A nanobody against a bacterial sulfurtransferase

The binder covered a largely helical surface of a sulfurtransferase from Pseudomonadota, where acidic side chains surrounded a patch of proline and aromatic rings.

Target sequence: MVPGRGRGVETVSDESSQLYVAGEPISLDAEGFLVDREHWFPEVAEALADRDGVQLGEDHWWLIEFVRDHHARYGNPPLMRVVVAEYRKRRPDSRGSRDLYRLFPDGPVREACRYGGLPKPDWCI

Starting nanobody: EVQLVESGGGVVQPGGSLRLSCVASRIILSLKLMAWYRQTPGNQRDWLATITSYGTEYYADSVKGRFTVSRDNAKNTVYLQMNSLRPEDTALYYCRDYVRNYWGQGTLVTVSS

Modelled complex:
């Protein structure tokens, strides 16, 4: 398929939205989170970001990998203040959360989890 | 300046094996997410395998069980071990650094009888 026609994947018959990523069917819920998290591989993150018009750069990938590692260790996403602290170690001159929201306008932890194939974060944290 | 250099390509008979290497220059592999792709003339690059910064491996169905990705952080090198090669594996093979979006120049693999 030519990506220039890409607005037409929103079918809602008897199944959720689907993407094809490297020949694999990837099912998404209504909010764009993976239905089966075991089907994630890094190209899925790029496909999800492309749907949103986001090009994943170095700092995007850093946060995606960070939240995936944190979830693997602890079973939940990191707190935003933890993310900001770790980000400042990489980018000492950063404006902290402001720069993270510039990278991920709909929420750094939420969107990094979504692109990373993880469950939607608990908003209480 | 070249950031990623693939090597190890060559001509091999069907059923044979090759080991490709991708040496990363001036890149700290402890945080890298690295992948292998291949391309035949007139086609898009096909994703084959990825190894994450944390060592998790992912494979396309077409190569699962035949190819193995690995890394040696001390050498800043990612490998692709290719076994049970078939004529349809003939392609230019690339490595990619997802974090910096660097691509190598490619190494040619030819599988022919």
């Amino acid at each position: 398929m030519v990506p220039g026609r890409g607005r037409g994947v929103e079918t809602v018959s008897d199944e959720s939205s689907q993407l094809y990523v490297a020949g694999e069917p990837i099912s998404l819920d209504a909010e764009g989170f993976l239905v089966d998290r075991e089907h994630w591989f890094p190209e899925v993150a790029e496909a999800l970001a492309d749907r949103d018009g986001v090009q994943l750069g170095e700092d995007h990938w850093w946060l995606i990998e960070f939240v995936r590692d944190h979830h693997a260790r602890y079973g939940n996403p990191p707190l935003m203040r933890v993310v900001v602290a770790e980000y400042r170690k990489r980018r000492p001159d950063s404006r902290g959360s402001r720069d993270l929201y510039r990278l991920f306008p709909d929420g750094p932890v939420r969107e990094a989890c979504r692109y990373g194939g993880l469950p939607k974060p608990d908003w209480c944290i | 300046e070249v950031q990623l250099v693939e090597s190890g390509g060559g001509v091999v008979q069907p059923g044979g094996s090759l080991r490709l290497s991708c040496v990363a220059s001036r890149i700290i592999l402890s945080l890298k997410l690295m992948a292998w792709y291949r391309q035949t003339p007139g086609n898009q690059r096909d994703w084959l395998a990825t190894i994450t910064s944390y060592g998790t491996e992912y494979y396309a169905d077409s190569v699962k069980g035949r190819f193995t990705v690995s890394r040696d952080n001390a050498k800043n090198t990612v490998y692709l071990q290719m076994n049970s090669l078939r004529p349809e594996d003939t392609a230019l093979y690339y490595c990619r650094d997802y974090v910096r979006n660097y691509w190598g120049q490619g190494t040619l693999v030819t599988v022919s009888s």

Numbering runs sequentially along each chain, without an antibody scheme. All structures and binding changes were computed, not measured, and reflect how a structure prediction model rated each interface.

The target's helices presented P42, E43, E46, E58, W61, E65, R68 and D69, flanked by loop residues A22, W40 and F41. The nanobody met them with all three CDRs and its framework residues Y37 and W47. Each mutant was built on, and compared with, the best design so far, called the template.

The first mutant combined T52->N, S53->K, R96->H and Y98->N. In CDR2, T52 had grazed target E65 and S53 had hydrogen-bonded to it; in CDR3, R96 had formed a salt bridge with target E46, and Y98 had rested on target P42 and W61. The mutant ranked far lower, with no reliable pose. Shortening both CDR3 side chains may have removed charge pairing and packing together.

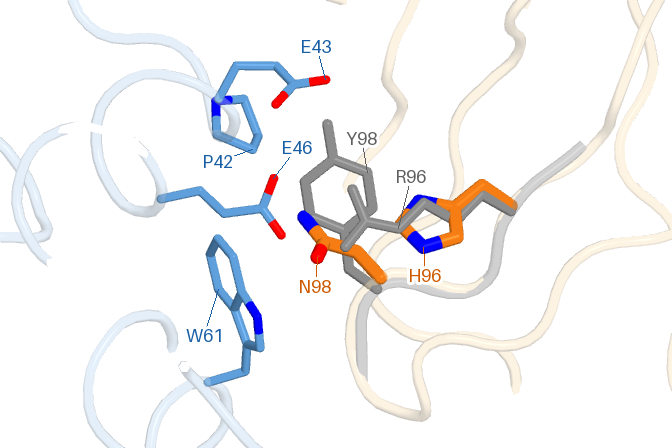
Binder Y98->N and R96->H overlaid on the earlier pose near target P42, E46 and W61, with old side chains gray, new ones orange and target residues blue. The close-ups each come from a single predicted structure, whose polar contacts are dashed; only those that persist from model to model count as bonds in the text.

S53->T, Y54->F, R96->S and Y98->E revisited three of those sites and added CDR2's Y54, which had lain against target E65 and D69. This was a much poorer predicted binder, and its placement was uncertain. The CDR2 changes were conservative, so suspicion fell on losing a positive charge and adding a negative one near the target's glutamates.

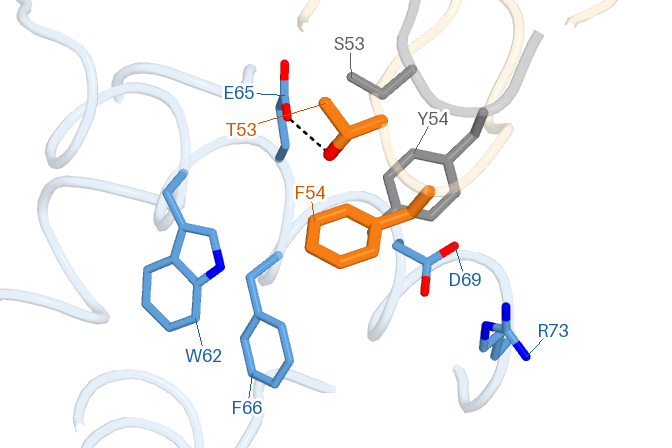
Binder Y54->F and S53->T near target E65 and D69.

Next came L29->S, L33->E, Y54->R and Y58->W. In CDR1, L29 had made no steady contact, while L33 had touched target P42, W61 and E65. Y54 had met target E65 and D69, and CDR2's Y58 had covered target W40, F41 and P42 while hydrogen-bonding to R68. The mutant scored far below the template and could not be placed confidently. A glutamate at binder position 33 plausibly suited neither the nonpolar patch nor its acidic neighbor.

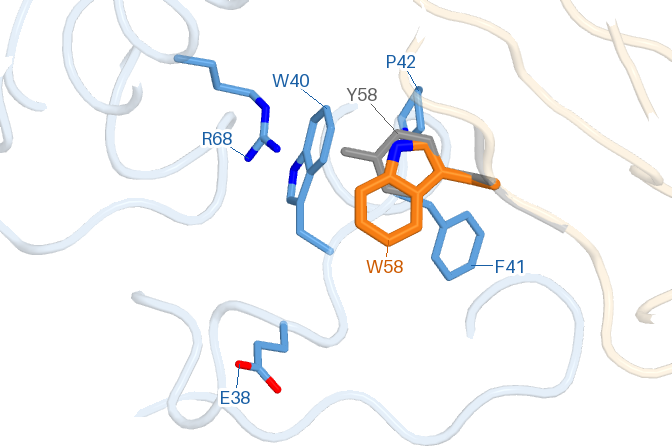
Binder Y58->W overlaid on the earlier pose near target W40, F41, P42 and R68.

Y54->N and R96->S replaced the ring against target E65 and D69 and the arginine paired with target E46. Predicted affinity fell sharply, and no dependable pose emerged. Serine cannot form a salt bridge, although the smaller CDR2 side chain may also have contributed.

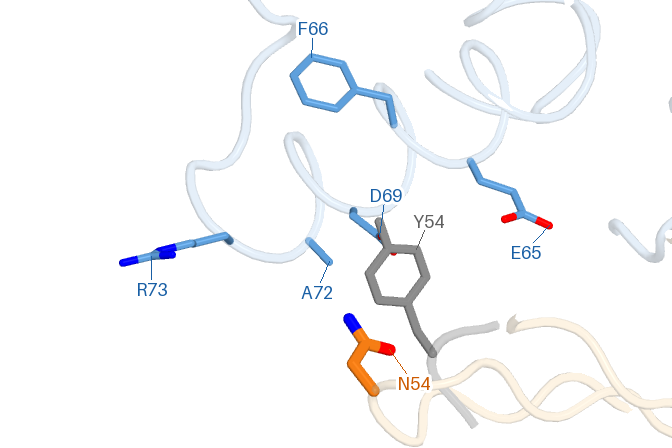
Binder Y54->N near target E65 and D69.

T50->L, S53->G, R96->E and Y98->L altered CDR2's T50, which had touched target P42, along with the residues contacting target E65, E46 and W61. The combination ranked much lower, without a settled pose. Reversing the charge opposite target E46 probably turned attraction into repulsion.

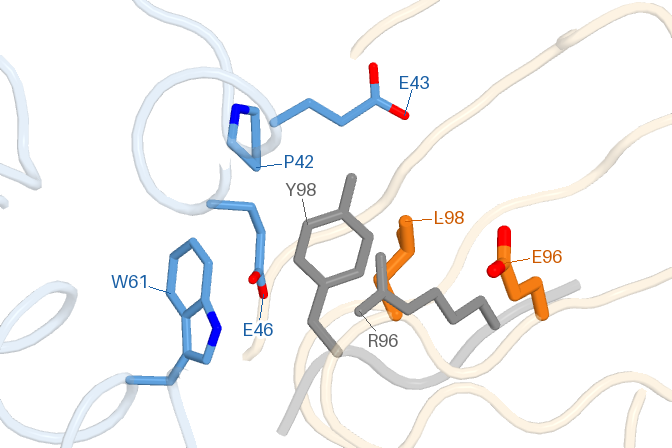
Binder Y98->L and R96->E near target P42, E46 and W61.

L33->M and S53->T changed the leucine on target P42, W61 and E65 and the serine bonded to E65. The pair was a better predicted binder and became the template. Both new residues kept the old contacts, and binder Y98 gained a hydrogen bond to target E43. Flexible methionine may have fitted the patch more closely while threonine preserved the hydroxyl, but neither was tested alone.

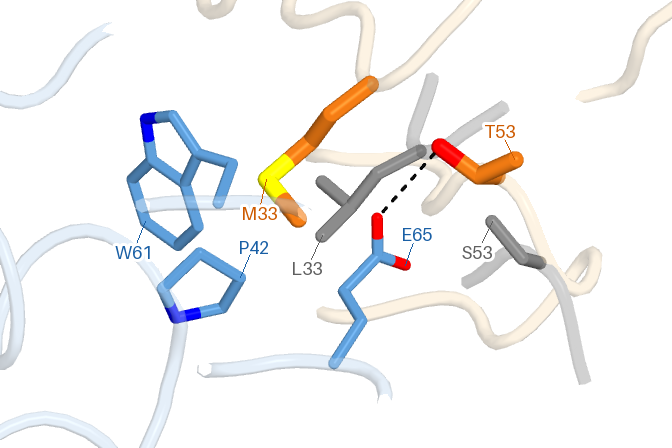
Binder L33->M and S53->T near target P42, W61 and E65.

M33->V and Y54->R replaced that methionine on target P42 and W61 and the tyrosine beside target E65 and D69. They were expected to reduce affinity greatly, and the pose was unresolved. Valine may have been too short, and arginine's charge, though seemingly suited to its acidic neighbors, did not rescue the pair.

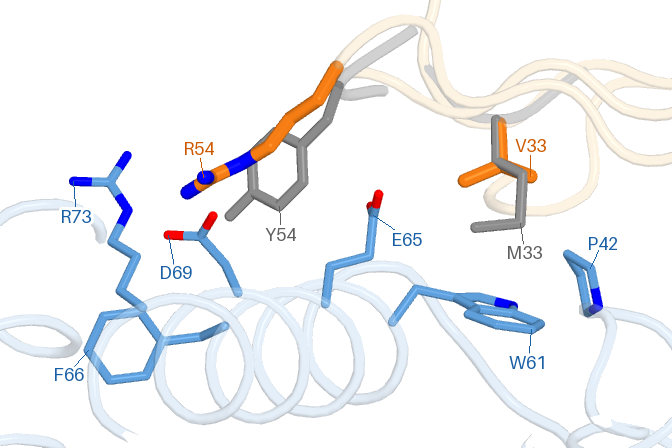
Binder M33->V and Y54->R overlaid on the earlier pose near target P42, W61, E65 and D69.

Y58->H and R96->H put histidine in place of both the ring over target W40, F41 and P42 and the partner of target E46. The result scored far lower, with no trustworthy pose. Small and mostly neutral, histidine was probably a weak stand-in at either site.

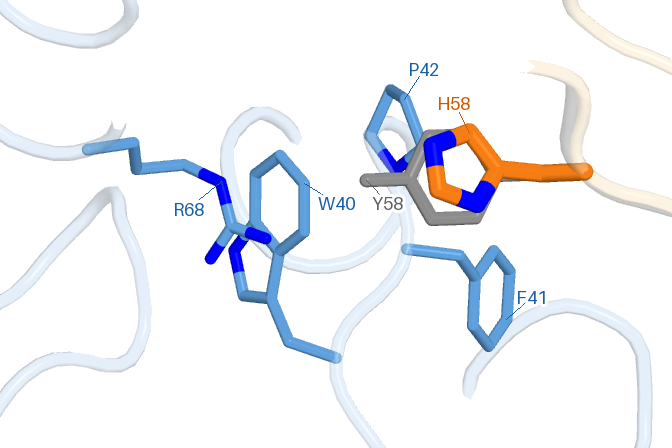
Binder Y58->H overlaid on the earlier pose near target W40, F41, P42 and R68.

K32->Y and Y58->R changed a CDR1 lysine that had brushed target E58 and the tyrosine bonded to target R68. This mutant ranked well below the template, its position uncertain. The new arginine would have faced a like charge in target R68.

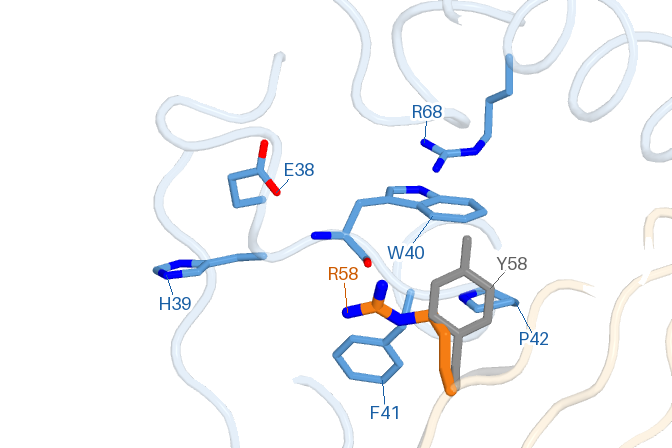
Binder Y58->R overlaid on the earlier pose near target W40, F41, P42 and R68.

T53->K and Y58->K introduced lysines where the binder had hydrogen-bonded to target E65 and R68, respectively. Predicted binding was much poorer, and no convincing pose appeared. Again, a positive side chain may have been ill suited to the nonpolar patch beside target R68.

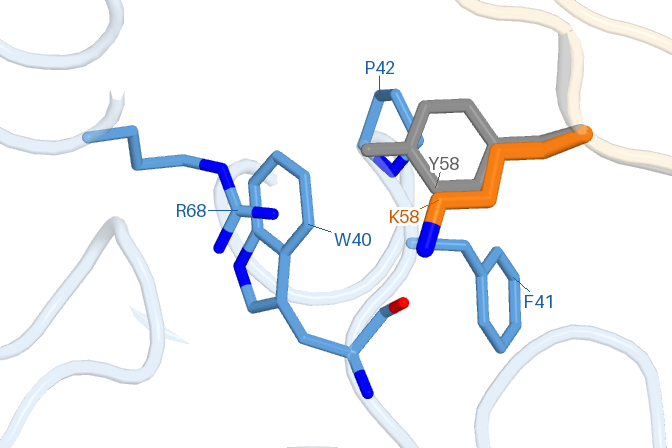
Binder Y58->K overlaid on the earlier pose near target W40, F41, P42 and R68.

Y54->I and Y58->T removed both CDR2 rings, one from target E65 and D69, the other from target W40, F41, P42 and R68. The mutant scored far below the template. Its pose shifted: binder I54 touched only target D69, and binder T58 merely grazed target R68. Threonine was probably too small to cover the aromatic patch.

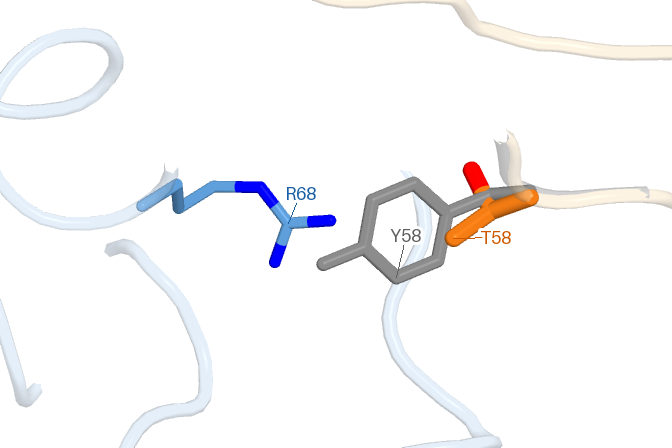
Binder Y58->T near target R68, with the old binder overlaid on the new pose.

T50->W, Y54->M, Y58->L and R96->F placed hydrophobic residues at sites that had contacted target P42, D69, W40 and E46, respectively. A large drop in affinity was predicted, with no reliable placement. Tryptophan may have crowded target P42, and phenylalanine offered target E46 no charge.

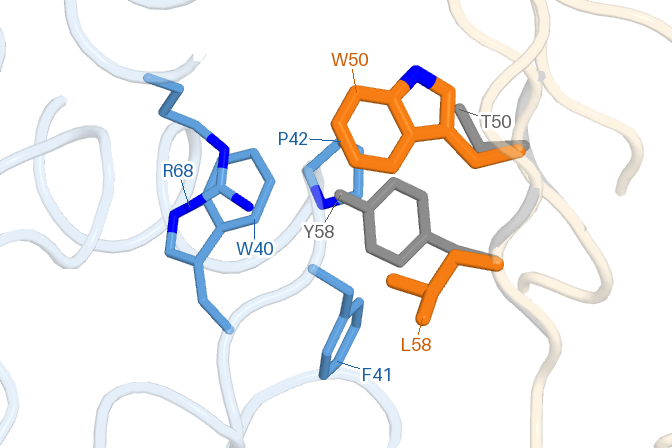
Binder Y58->L and T50->W overlaid on the earlier pose near target W40, F41 and P42.

T50->V, T53->L, Y58->E and Y98->F removed four hydroxyls. T50 had touched target P42, and the others had hydrogen-bonded to target E65, R68 and E43, respectively. The mutant ranked much lower and lacked a clear pose. Putting glutamate on the aromatic patch was one plausible cost among several.

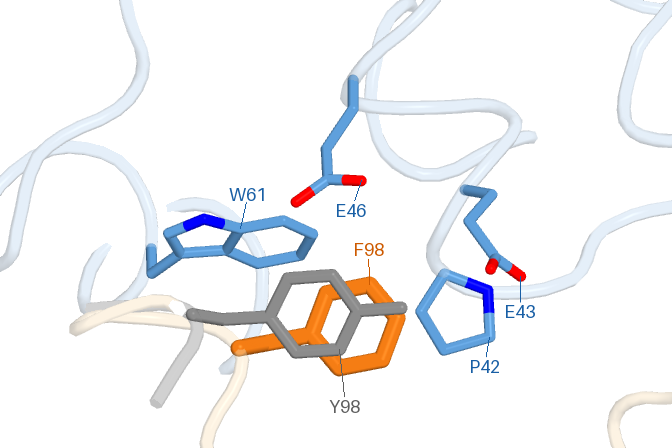
Binder Y98->F near target P42, E43, E46 and W61.

G55->D changed a CDR2 residue with no steady contact, while Y98->M replaced the ring that had touched target P42, E46 and W61 and bonded to E43. Together they were expected to enhance affinity, and this mutant became the template. Binder M98 kept the packing without the hydrogen bond, and D55 stayed clear of the target. Binder K32 gained a salt bridge to target E58, and binder W47 gained contact with target A22 and a hydrogen bond to E43. These gains may explain the result, though neither substitution was isolated.

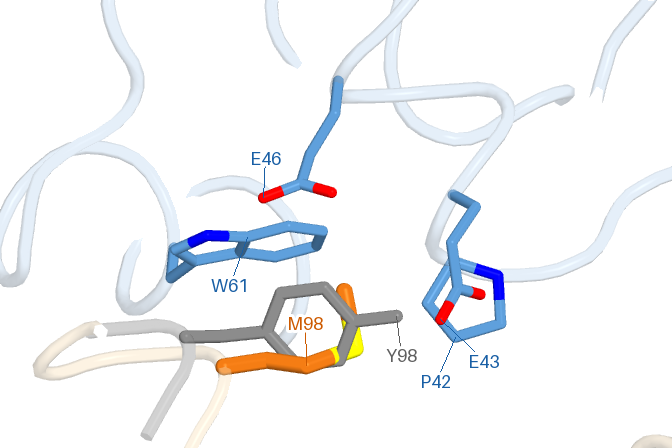
Binder Y98->M near target P42, E43, E46 and W61.

Y54->M and Y58->F altered the tyrosine on target E65 and D69 and the one spanning target W40, F41, P42 and R68. This was a far poorer predicted binder. Binder F58 kept the ring packing but lost the bond to target R68, and binder M54 only skimmed its acidic neighbors. Loosening both contacts may have been costly in this template.

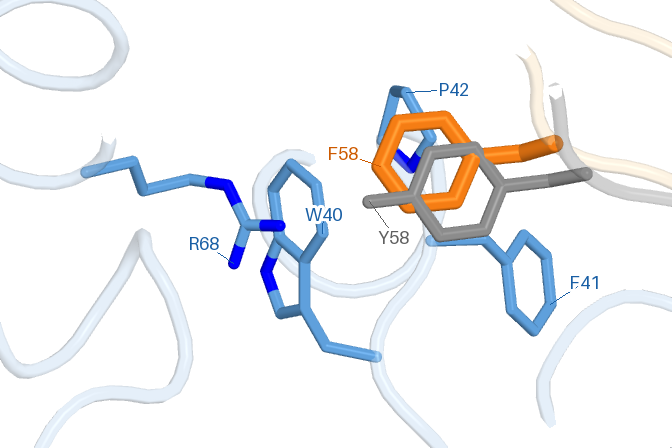
Binder Y58->F near target W40, F41, P42 and R68.

In K32->D, T52->N, T53->F and Y58->F, the old residues had paired with target E58, grazed P42 and E65, bonded to E65, and covered the patch by R68, respectively. The mutant scored about level with the template, which was retained. Binder D32 faced a like charge in target E58, but N52 hydrogen-bonded to target E65, F53 packed against target W61, W62 and E65, and F58 kept its ring contacts. Gains apparently offset losses.

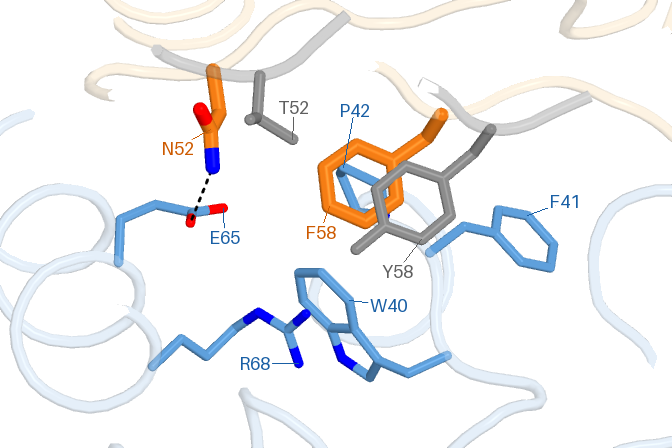
Binder Y58->F and T52->N near target W40, F41, P42, E65 and R68.

Y58->F was then paired with R100->S, changing the ring on target W40, F41 and P42 and a CDR3 arginine without steady contacts. The pair ranked far lower. The pose moved, leaving binder F58 against target R68 alone and taking binder M33 off target P42; S100 made no steady contact. Losing the central packing probably hurt, though the cause of the shift was unclear.

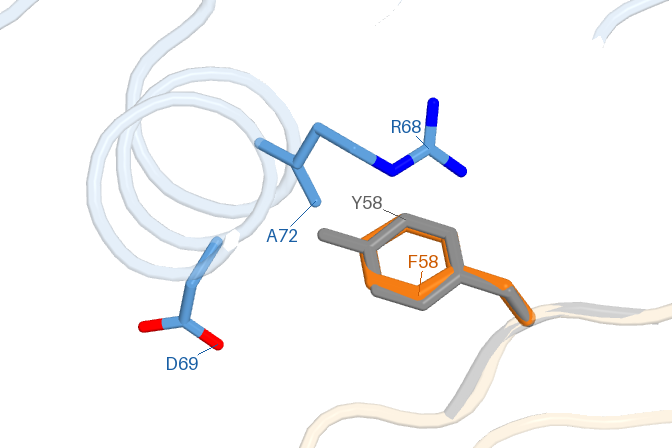
Binder Y58->F near target R68 and D69, with the old binder overlaid on the new pose.

Another mutant combined Y54->M, Y58->F, M98->Y and R100->S. Y54 had touched target E65 and D69, Y58 the patch by target R68, and M98 target P42, E43, E46 and W61, while R100 had no steady partner. It scored above the template and replaced it. Binder M54 rested on target D69, and F58 covered target W40, F41 and P42. The restored Y98 hydrogen-bonded to target E43, and binder R96 now bridged both target E43 and E46, while binder W47 and T50 lost their bonds to E43. The same CDR2 pair had fared badly without the two CDR3 substitutions, suggesting that these compensated, perhaps through the new grip on target E43.

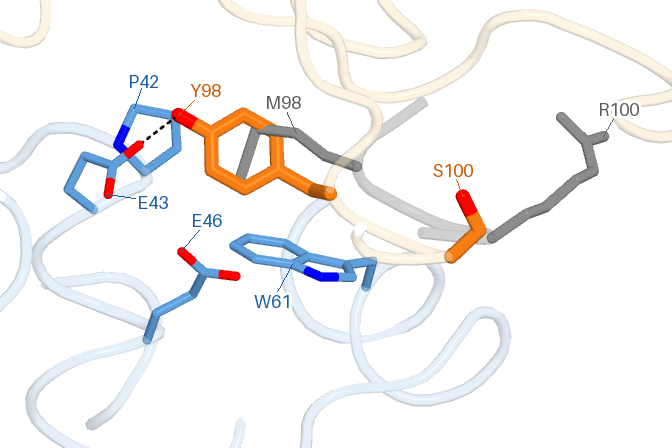
Binder M98->Y and R100->S, with target P42, E43, E46 and W61.

That mutant was the best overall, a far better predicted binder than the start, with a confidently modelled interface. It carried L33->M, S53->T, Y54->M, G55->D, Y58->F and R100->S.

Final nanobody: EVQLVESGGGVVQPGGSLRLSCVASRIILSLKMMAWYRQTPGNQRDWLATITTMDTEFYADSVKGRFTVSRDNAKNTVYLQMNSLRPEDTALYYCRDYVSNYWGQGTLVTVSS

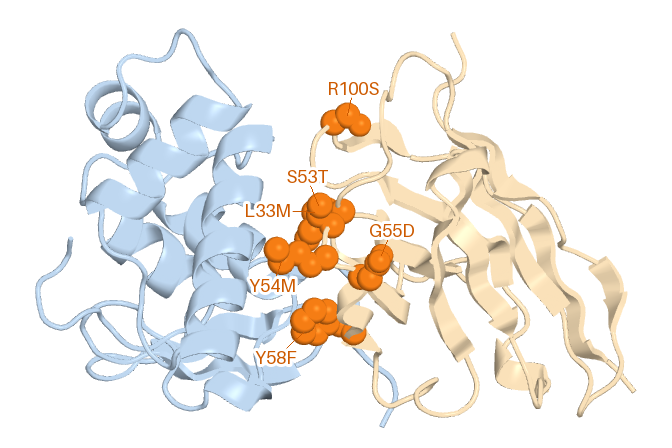
The final complex, with the target pale blue, the binder pale orange and side chains differing from the start as orange spheres.

The predictions favored nonpolar cover over the target's central patch: methionine at binder position 33 and tyrosine or methionine at 98 against target P42 and W61, and tyrosine or, depending on the other substitutions, phenylalanine at 58 against target W40, F41 and P42. Framework Y37 and W47, never varied, supported the contact with target E43.

Around that patch, the predictions favored partners for the target's acids: binder R96 for E43 and E46, binder K32 for E58, and hydrogen bonding from binder positions 52 and 53 to E65. Every mutant lacking R96 ranked far lower, although each carried other changes; K32 and T53 appeared more negotiable. The predictions argued against charged or small residues at binder positions 33 and 58, against scattering positive charge merely because the target surface is acidic, and against judging a substitution apart from those that accompany it.